A nanobody against a zinc ribbon protein from Eubacteriales

The target was a zinc ribbon domain-containing protein from Eubacteriales, possibly a single domain of a longer chain. The site comprised a glycine-rich loop and the neighbouring strands, and the binder was a nanobody of 122 residues, numbered sequentially along its chain. All structures were computed rather than measured, and every effect described here reflects how a predicted interface was rated.

Target sequence: MFNRARLLRTADGNQISSGNRYSSKYLLSNLLVCGDCGGGFRRRTERGKIVWRCGTRMEKGKTECKNSPTLNDQYVRDMLGKVVCNGEYDENVVKVRVKRIDVYDKQLIICYAEKERYQICELE

Starting nanobody: QVQLVESGGGSVQPGESLRLSCQASGRNANLHRTAWYRQAPGKQRELVARIFREGRTDYGDSAWGRFTISRDNTRNTVYLQMTSLNVEDTAVYYCNGLAEPESGRGPYENYWGRGTQVTVSS

This is the structural model for those sequences.
Amino acid sequence: MFNRARLLRTADGNQISSGNRYSSKYLLSNLLVCGDCGGGFRRRTERGKIVWRCGTRMEKGKTECKNSPTLNDQYVRDMLGKVVCNGEYDENVVKVRVKRIDVYDKQLIICYAEKERYQICELE
Amino acid sequence: QVQLVESGGGSVQPGESLRLSCQASGRNANLHRTAWYRQAPGKQRELVARIFREGRTDYGDSAWGRFTISRDNTRNTVYLQMTSLNVEDTAVYYCNGLAEPESGRGPYENYWGRGTQVTVSS
Repeated sequence: MFNRARLLRTADGNQISSGNRYSSKYLLSNLLVCGDCGGGFRRRTERGKIVWRCGTRMEKGKTECKNSPTLNDQYVRDMLGKVVCNGEYDENVVKVRVKRIDVYDKQLIICYAEKERYQICELE
Repeated sequence: QVQLVESGGGSVQPGESLRLSCQASGRNANLHRTAWYRQAPGKQRELVARIFREGRTDYGDSAWGRFTISRDNTRNTVYLQMTSLNVEDTAVYYCNGLAEPESGRGPYENYWGRGTQVTVSS
């Protein structure tokens, strides 16, 4: 019981590899990647809303990451629910089916784990 | 681990052409994206061209209409064909690659070559 809560690191903080030092506490932290610069996205709370921003853009500016969007957390979760889960967002379904989400200025490309297929989702 | 080796740089006269090559080797040499950047003395590094694994290409403003990026998958080599070169194209040209991490999840691993000098002078 508490051992699962003690696993404060689900598949999680101990899985941070070389490269970037960010928490794996959130599934989207492990999936959202800037397709242009290759950097990971970081979760932030801004004006009471949860958003995702490219770490490279935040630290090094537009010179290193020119076209990275800010993603609303609920918007991304709703989109994944619709396209990956055929309904409401289910973290376990997303974790199994999706290996990466490449983020571009006007679209997301969902990279699936099985059969190496891709799905393009337009951003508004 | 990926290694990127540039070649094809050199000195040319204005108006001439050069072709740069970037050969990738090592584990995960099937790159998500390969790009050419350049840096002239005293200037910031800038994107020249990039090509994604699925074949999409993008060009920086300085390269548009004059440069073509292409890939030969049998040789794991990406080319930058440069035409109508002028003195403002003088720079060190770097190959840059984004490789999938071994885990398959999270940010790409970013690799850089040592660069190859291109000099355009009369």

At the start, binder R33 in CDR1 and R50 in CDR2 met target D36, while CDR3 reached across the target's C37–G40 loop to R100 and D102. Each design was made from, and compared with, the best one so far, called the template. All edits were in the binder.

The P107Q/Y108R variant was predicted to bind far worse and was dropped. In CDR3, P107 had rested on target N20, G39 and G40, while Y108 lay against V33 and hydrogen-bonded to G38, R100 and D102. No reliable pose remained. The edits removed a rigid residue and an aromatic ring together, and either loss could have mattered.

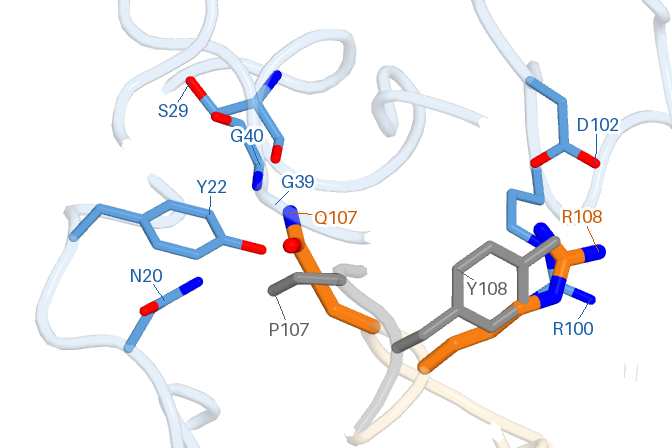
P107Q/Y108R laid onto the template's pose near target N20, G39, R100 and D102, with old side chains gray, new ones orange and target residues blue. Only one of the repeated predictions is pictured each time, with dashes for its possible hydrogen bonds; only those that persist from model to model count as bonds in the text.

R56L/R105E likely made a much poorer binder than the template. R56 in CDR2 had only grazed target Y104, but R105 in CDR3 had lain against K99 and hydrogen-bonded to the backbone of K95 and V98. Glutamate cannot donate such bonds, which may explain why the complex could not be modelled with confidence.

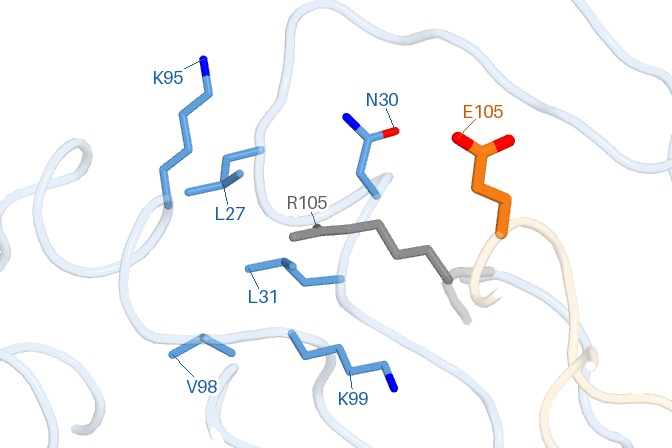
R105E near target K95, V98 and K99.

Compared with the template, R56V/E100W produced much looser predicted binding. Besides shortening residue 56, it removed the salt bridge between E100 in CDR3 and target R100. The pose became uncertain, plausibly because tryptophan offered the arginine no countercharge.

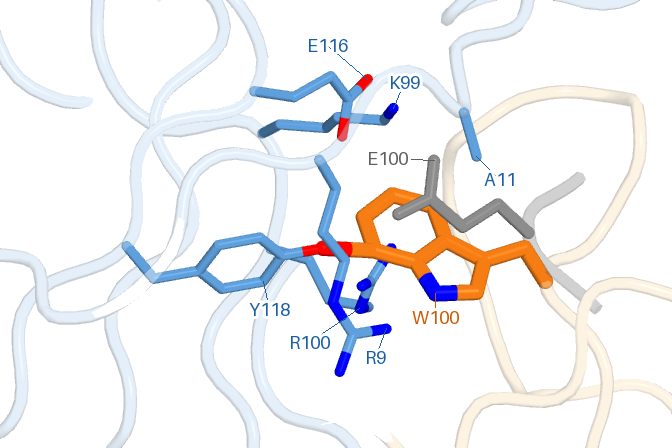
E100W near target K99 and R100.

The R50S/R53L variant lost predicted affinity. Of these CDR2 residues, R53 had no persistent target contact, whereas R50 had leaned on target D36 and formed a salt bridge with it. Serine may have been too small to cover D36, although no dependable pose was available to show this.

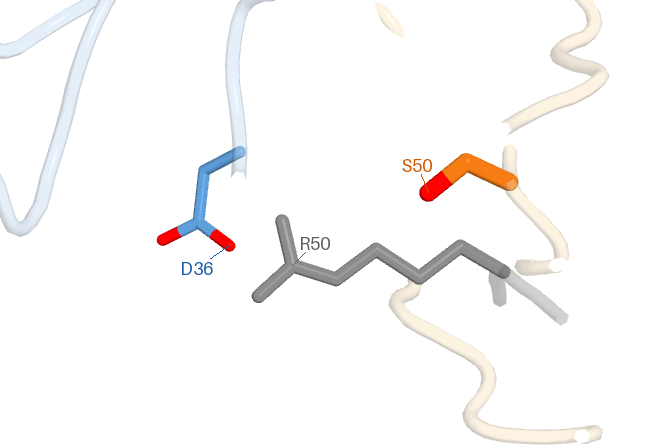
R50S beside target D36.

Once R105A/G106S was introduced, the modelled interaction weakened sharply. Alanine could not reproduce the hydrogen bonds of R105, and serine added a side chain where the backbone of G106 had bonded to target N30. Without a credible pose, neither edit could be singled out.

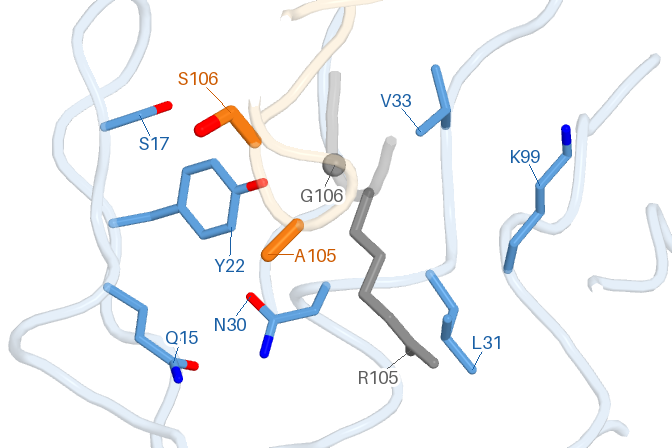
R105A/G106S laid onto the template's pose near target N30 and K99.

The R50L/N110K variant was predicted to bind far better and became the template. Leucine gave up the salt bridge but still packed against target D36, and K110 in CDR3 brushed C37, G38 and G39, where asparagine had brushed only C37. The binder shifted, so that its R33 settled on target D36, F52 on G35, and the backbone of framework L47 bonded to that of T63. Binder G106 lost its bond to N30, and E100 and P107 lost some packing. The gain probably came from this reseating, which could not be credited to either edit alone.

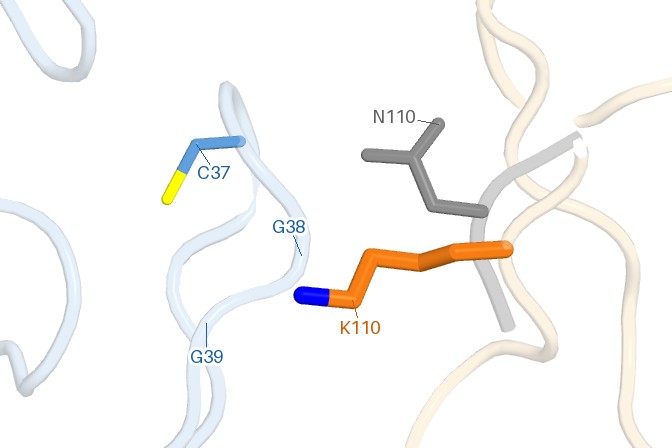
N110K near target C37, G38 and G39.

Y59W/E100V was likely a much poorer binder than the new template. Y59 in CDR2 had bonded to target K66 through its backbone, which tryptophan could in principle also do. Valine, however, could not keep the salt bridge to R100, making it the likelier reason that no convincing pose emerged.

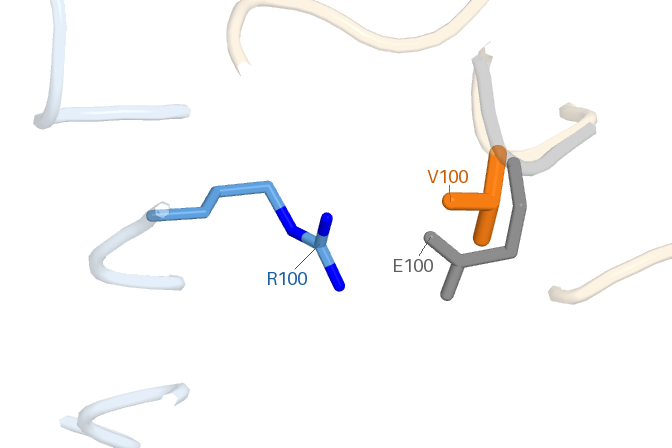
E100V beside target R100.

E100D/G106E gave far looser predicted binding than the template. Aspartate kept the charge facing target R100 but shortened its reach, while glutamate replaced a glycine whose backbone now bonded to K99 and R100. The pose was unresolved, so either reach or crowding could have been responsible.

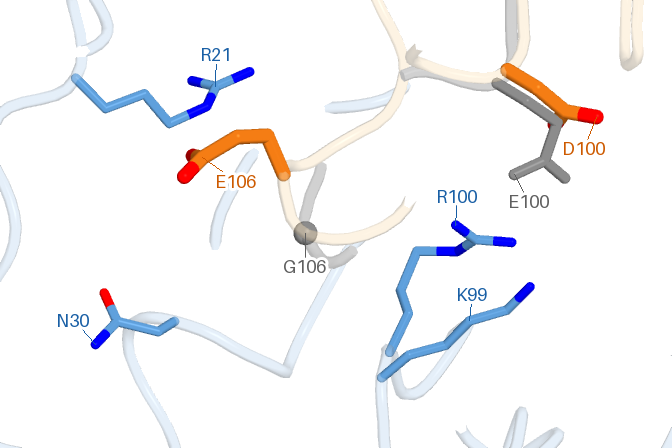
E100D/G106E laid onto the template's pose near target N30, K99 and R100.

The Y59E/L98N variant lost much of its predicted affinity. Glutamate placed a charge where Y59 had made a backbone bond to target K66, and asparagine replaced a CDR3 leucine that covered C37 and G38. A polar amide may suit that patch poorly, but the model gave no firm placement.

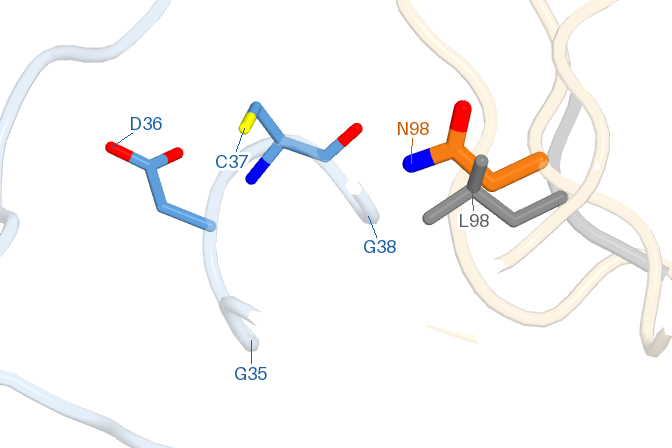
L98N near target C37 and G38.

With D58N/R105Y, the modelled interaction persisted at about the same strength, and the template was retained. D58 in CDR2 had formed a salt bridge with target K66 and a hydrogen bond with N67, while lying close to the like charge of D36. Asparagine traded these for a hydrogen bond to D36. Y105 still rested on K99 without the arginine's hydrogen bonds. As the pose shifted, binder D61 paired with K66 and H32 bonded to G35, perhaps offsetting the losses.

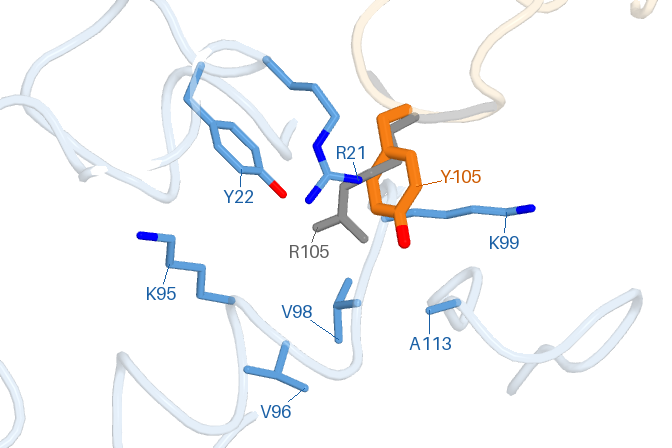
R105Y near target K95, V98 and K99.

The F52S/P101T variant was predicted to bind far better and was carried forward alongside R50L/N110K. F52 in CDR2 had lain against target G35, D36 and Y104, and P101 in CDR3 had grazed R100, yet neither replacement made a lasting contact. The binder moved again, its H32 bonding to the backbone of target G35, D58 packing on K66 and G104 bonding to R100. Binder R33 lost its packing on D36, and G106 its bond to R100. Removing a bulky ring or freeing the loop may have allowed a better fit, though the contacts did not establish which.

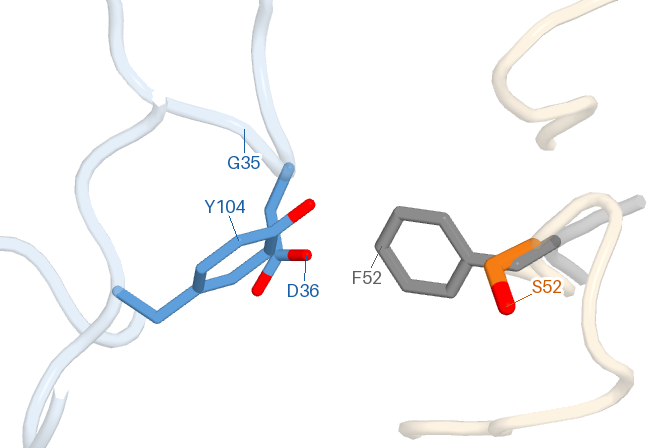
F52S near target G35, D36 and Y104.

G104P/R105L likely bound much more poorly than this template. Proline lost the backbone bond that G104 in CDR3 had made to target R100, and leucine only skimmed K99. In the shifted pose, binder H32 released G35, and D61 replaced D58 as the salt-bridge partner of K66. Proline's restricted backbone may have distorted the loop.

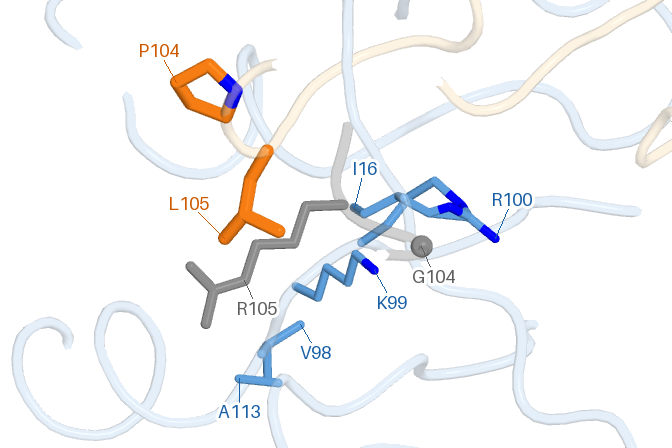
G104P/R105L near target K99 and R100.

Against the template, L50R/D58T produced much looser predicted binding. Arginine restored the salt bridge with target D36, but threonine lost K66 and scarcely reached N67. The binder shifted, and although its D61 picked up K66, H32 lost G35 and framework R45 lost its packing on E64. The recovered charge pair was evidently not enough to compensate.

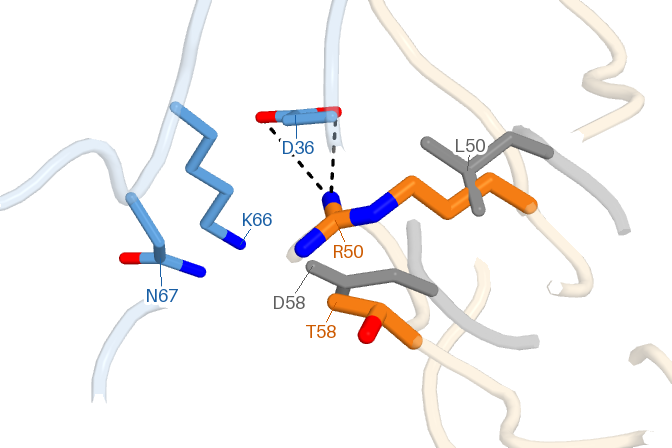
L50R/D58T near target D36, K66 and N67.

The R33K/R105D variant suffered a large loss of predicted affinity and had no trustworthy pose. R33 had hydrogen-bonded to the backbone of target D36, a geometry that lysine might not reproduce despite sharing its charge. Aspartate was also much shorter than the arginine that had lain along K99.

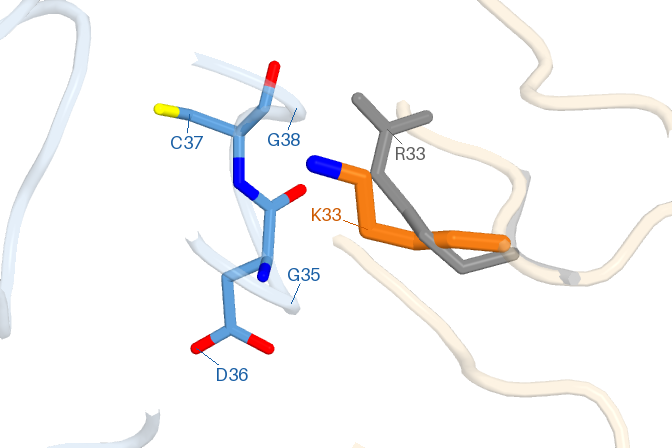
R33K laid onto the template's pose near target G35, D36 and C37.

After G106S/P107F was introduced, the modelled interaction weakened greatly. The backbone of G106 had bonded to that of target K99, while P107 by now only grazed V33. Proline may therefore have mattered more for loop shape than for contact, although the uncertain pose left this open.

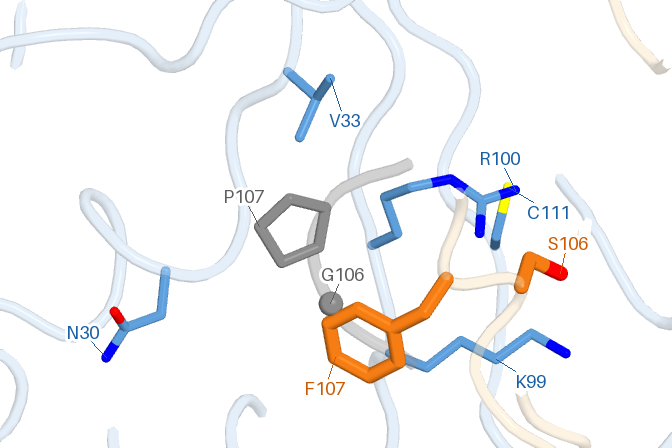
G106S/P107F laid onto the template's pose near target V33, K99 and R100.

The D58S/L98T variant was predicted to bind far worse and was discarded. Serine removed the charge that had held target K66, and threonine offered less nonpolar surface than leucine to cover G38. Both side chains may have been too short, but no confident pose was obtained.

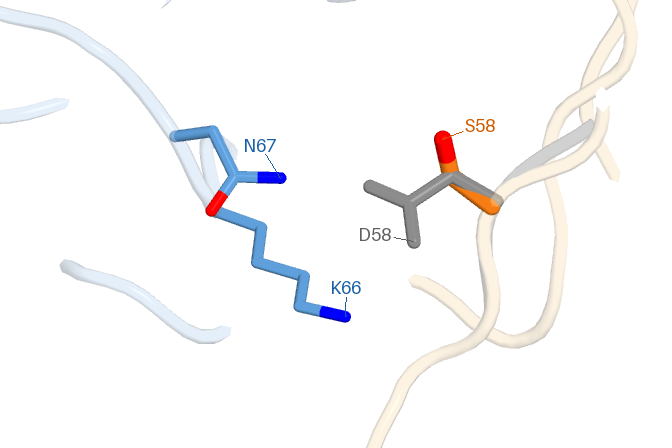
D58S laid onto the template's pose near target K66 and N67.

D58E/G106S was likely on par with the template and was not adopted. E58 remained near target D36 and kept the hydrogen bond to N67, while binder D61 took over the salt bridge with K66. S106 bonded to the backbone of target L31 in place of glycine's bond to K99, and binder R45 and Y108 lost packing on E64 and D102, respectively. Serine was thus tolerable here, suggesting that the earlier losses with G106S depended on the accompanying edits.

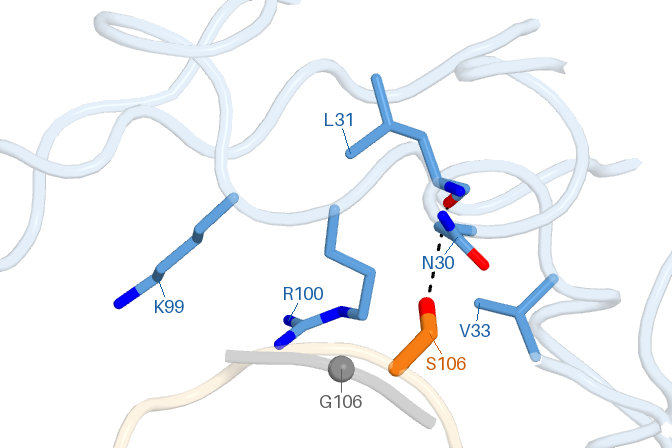
G106S near target N30, L31 and K99.

The best design overall was R50L/F52S/P101T/N110K, which had a confidently modelled interface and was predicted to bind far better than the starting nanobody.

Its sequence was: QVQLVESGGGSVQPGESLRLSCQASGRNANLHRTAWYRQAPGKQRELVALISREGRTDYGDSAWGRFTISRDNTRNTVYLQMTSLNVEDTAVYYCNGLAETESGRGPYEKYWGRGTQVTVSS

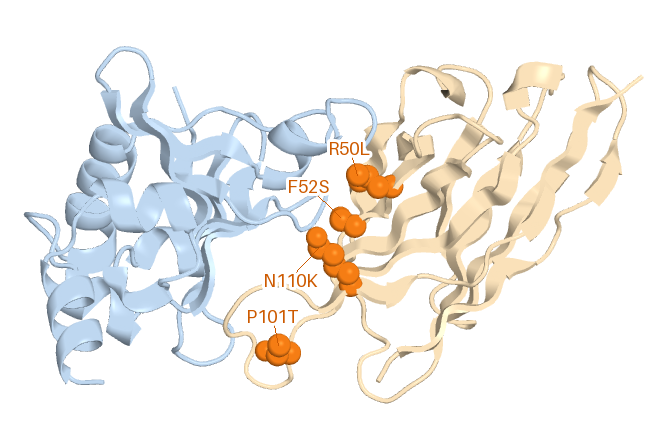
The whole final complex, with the target pale blue, the binder pale orange and the side chains that differ from the start as orange spheres.

Taken together, the predictions favored a binder that gripped the target's G35–G38 loop and both flanking surfaces. At the loop, binder H32 and R33 bonded to the backbone, L50 packed on D36, R56 supplied its countercharge, and L98 and K110 covered G38. On the strand side, the favored residues were glutamate at binder position 100 to reach target R100, tyrosine at 108 against V33, R100 and D102, glycine at 104, and a long or aromatic side chain at 105 along K99. On the other flank, binder Y37 and Q44–L47 in the framework met target K60, T63 and E64, while D58 and Y59 held K66 and N67. Asparagine or glutamate appeared acceptable at 58, and leucine at 50 with serine at 52 accompanied the large gains.

The predictions disfavored designs that replaced E100, P107 or Y108, swapped R33 for lysine, or put an acid at 105, proline at 104, a polar residue at 98, or serine or threonine at 58. Because every edit was tested with a partner, these preferences remained inferences from pairs.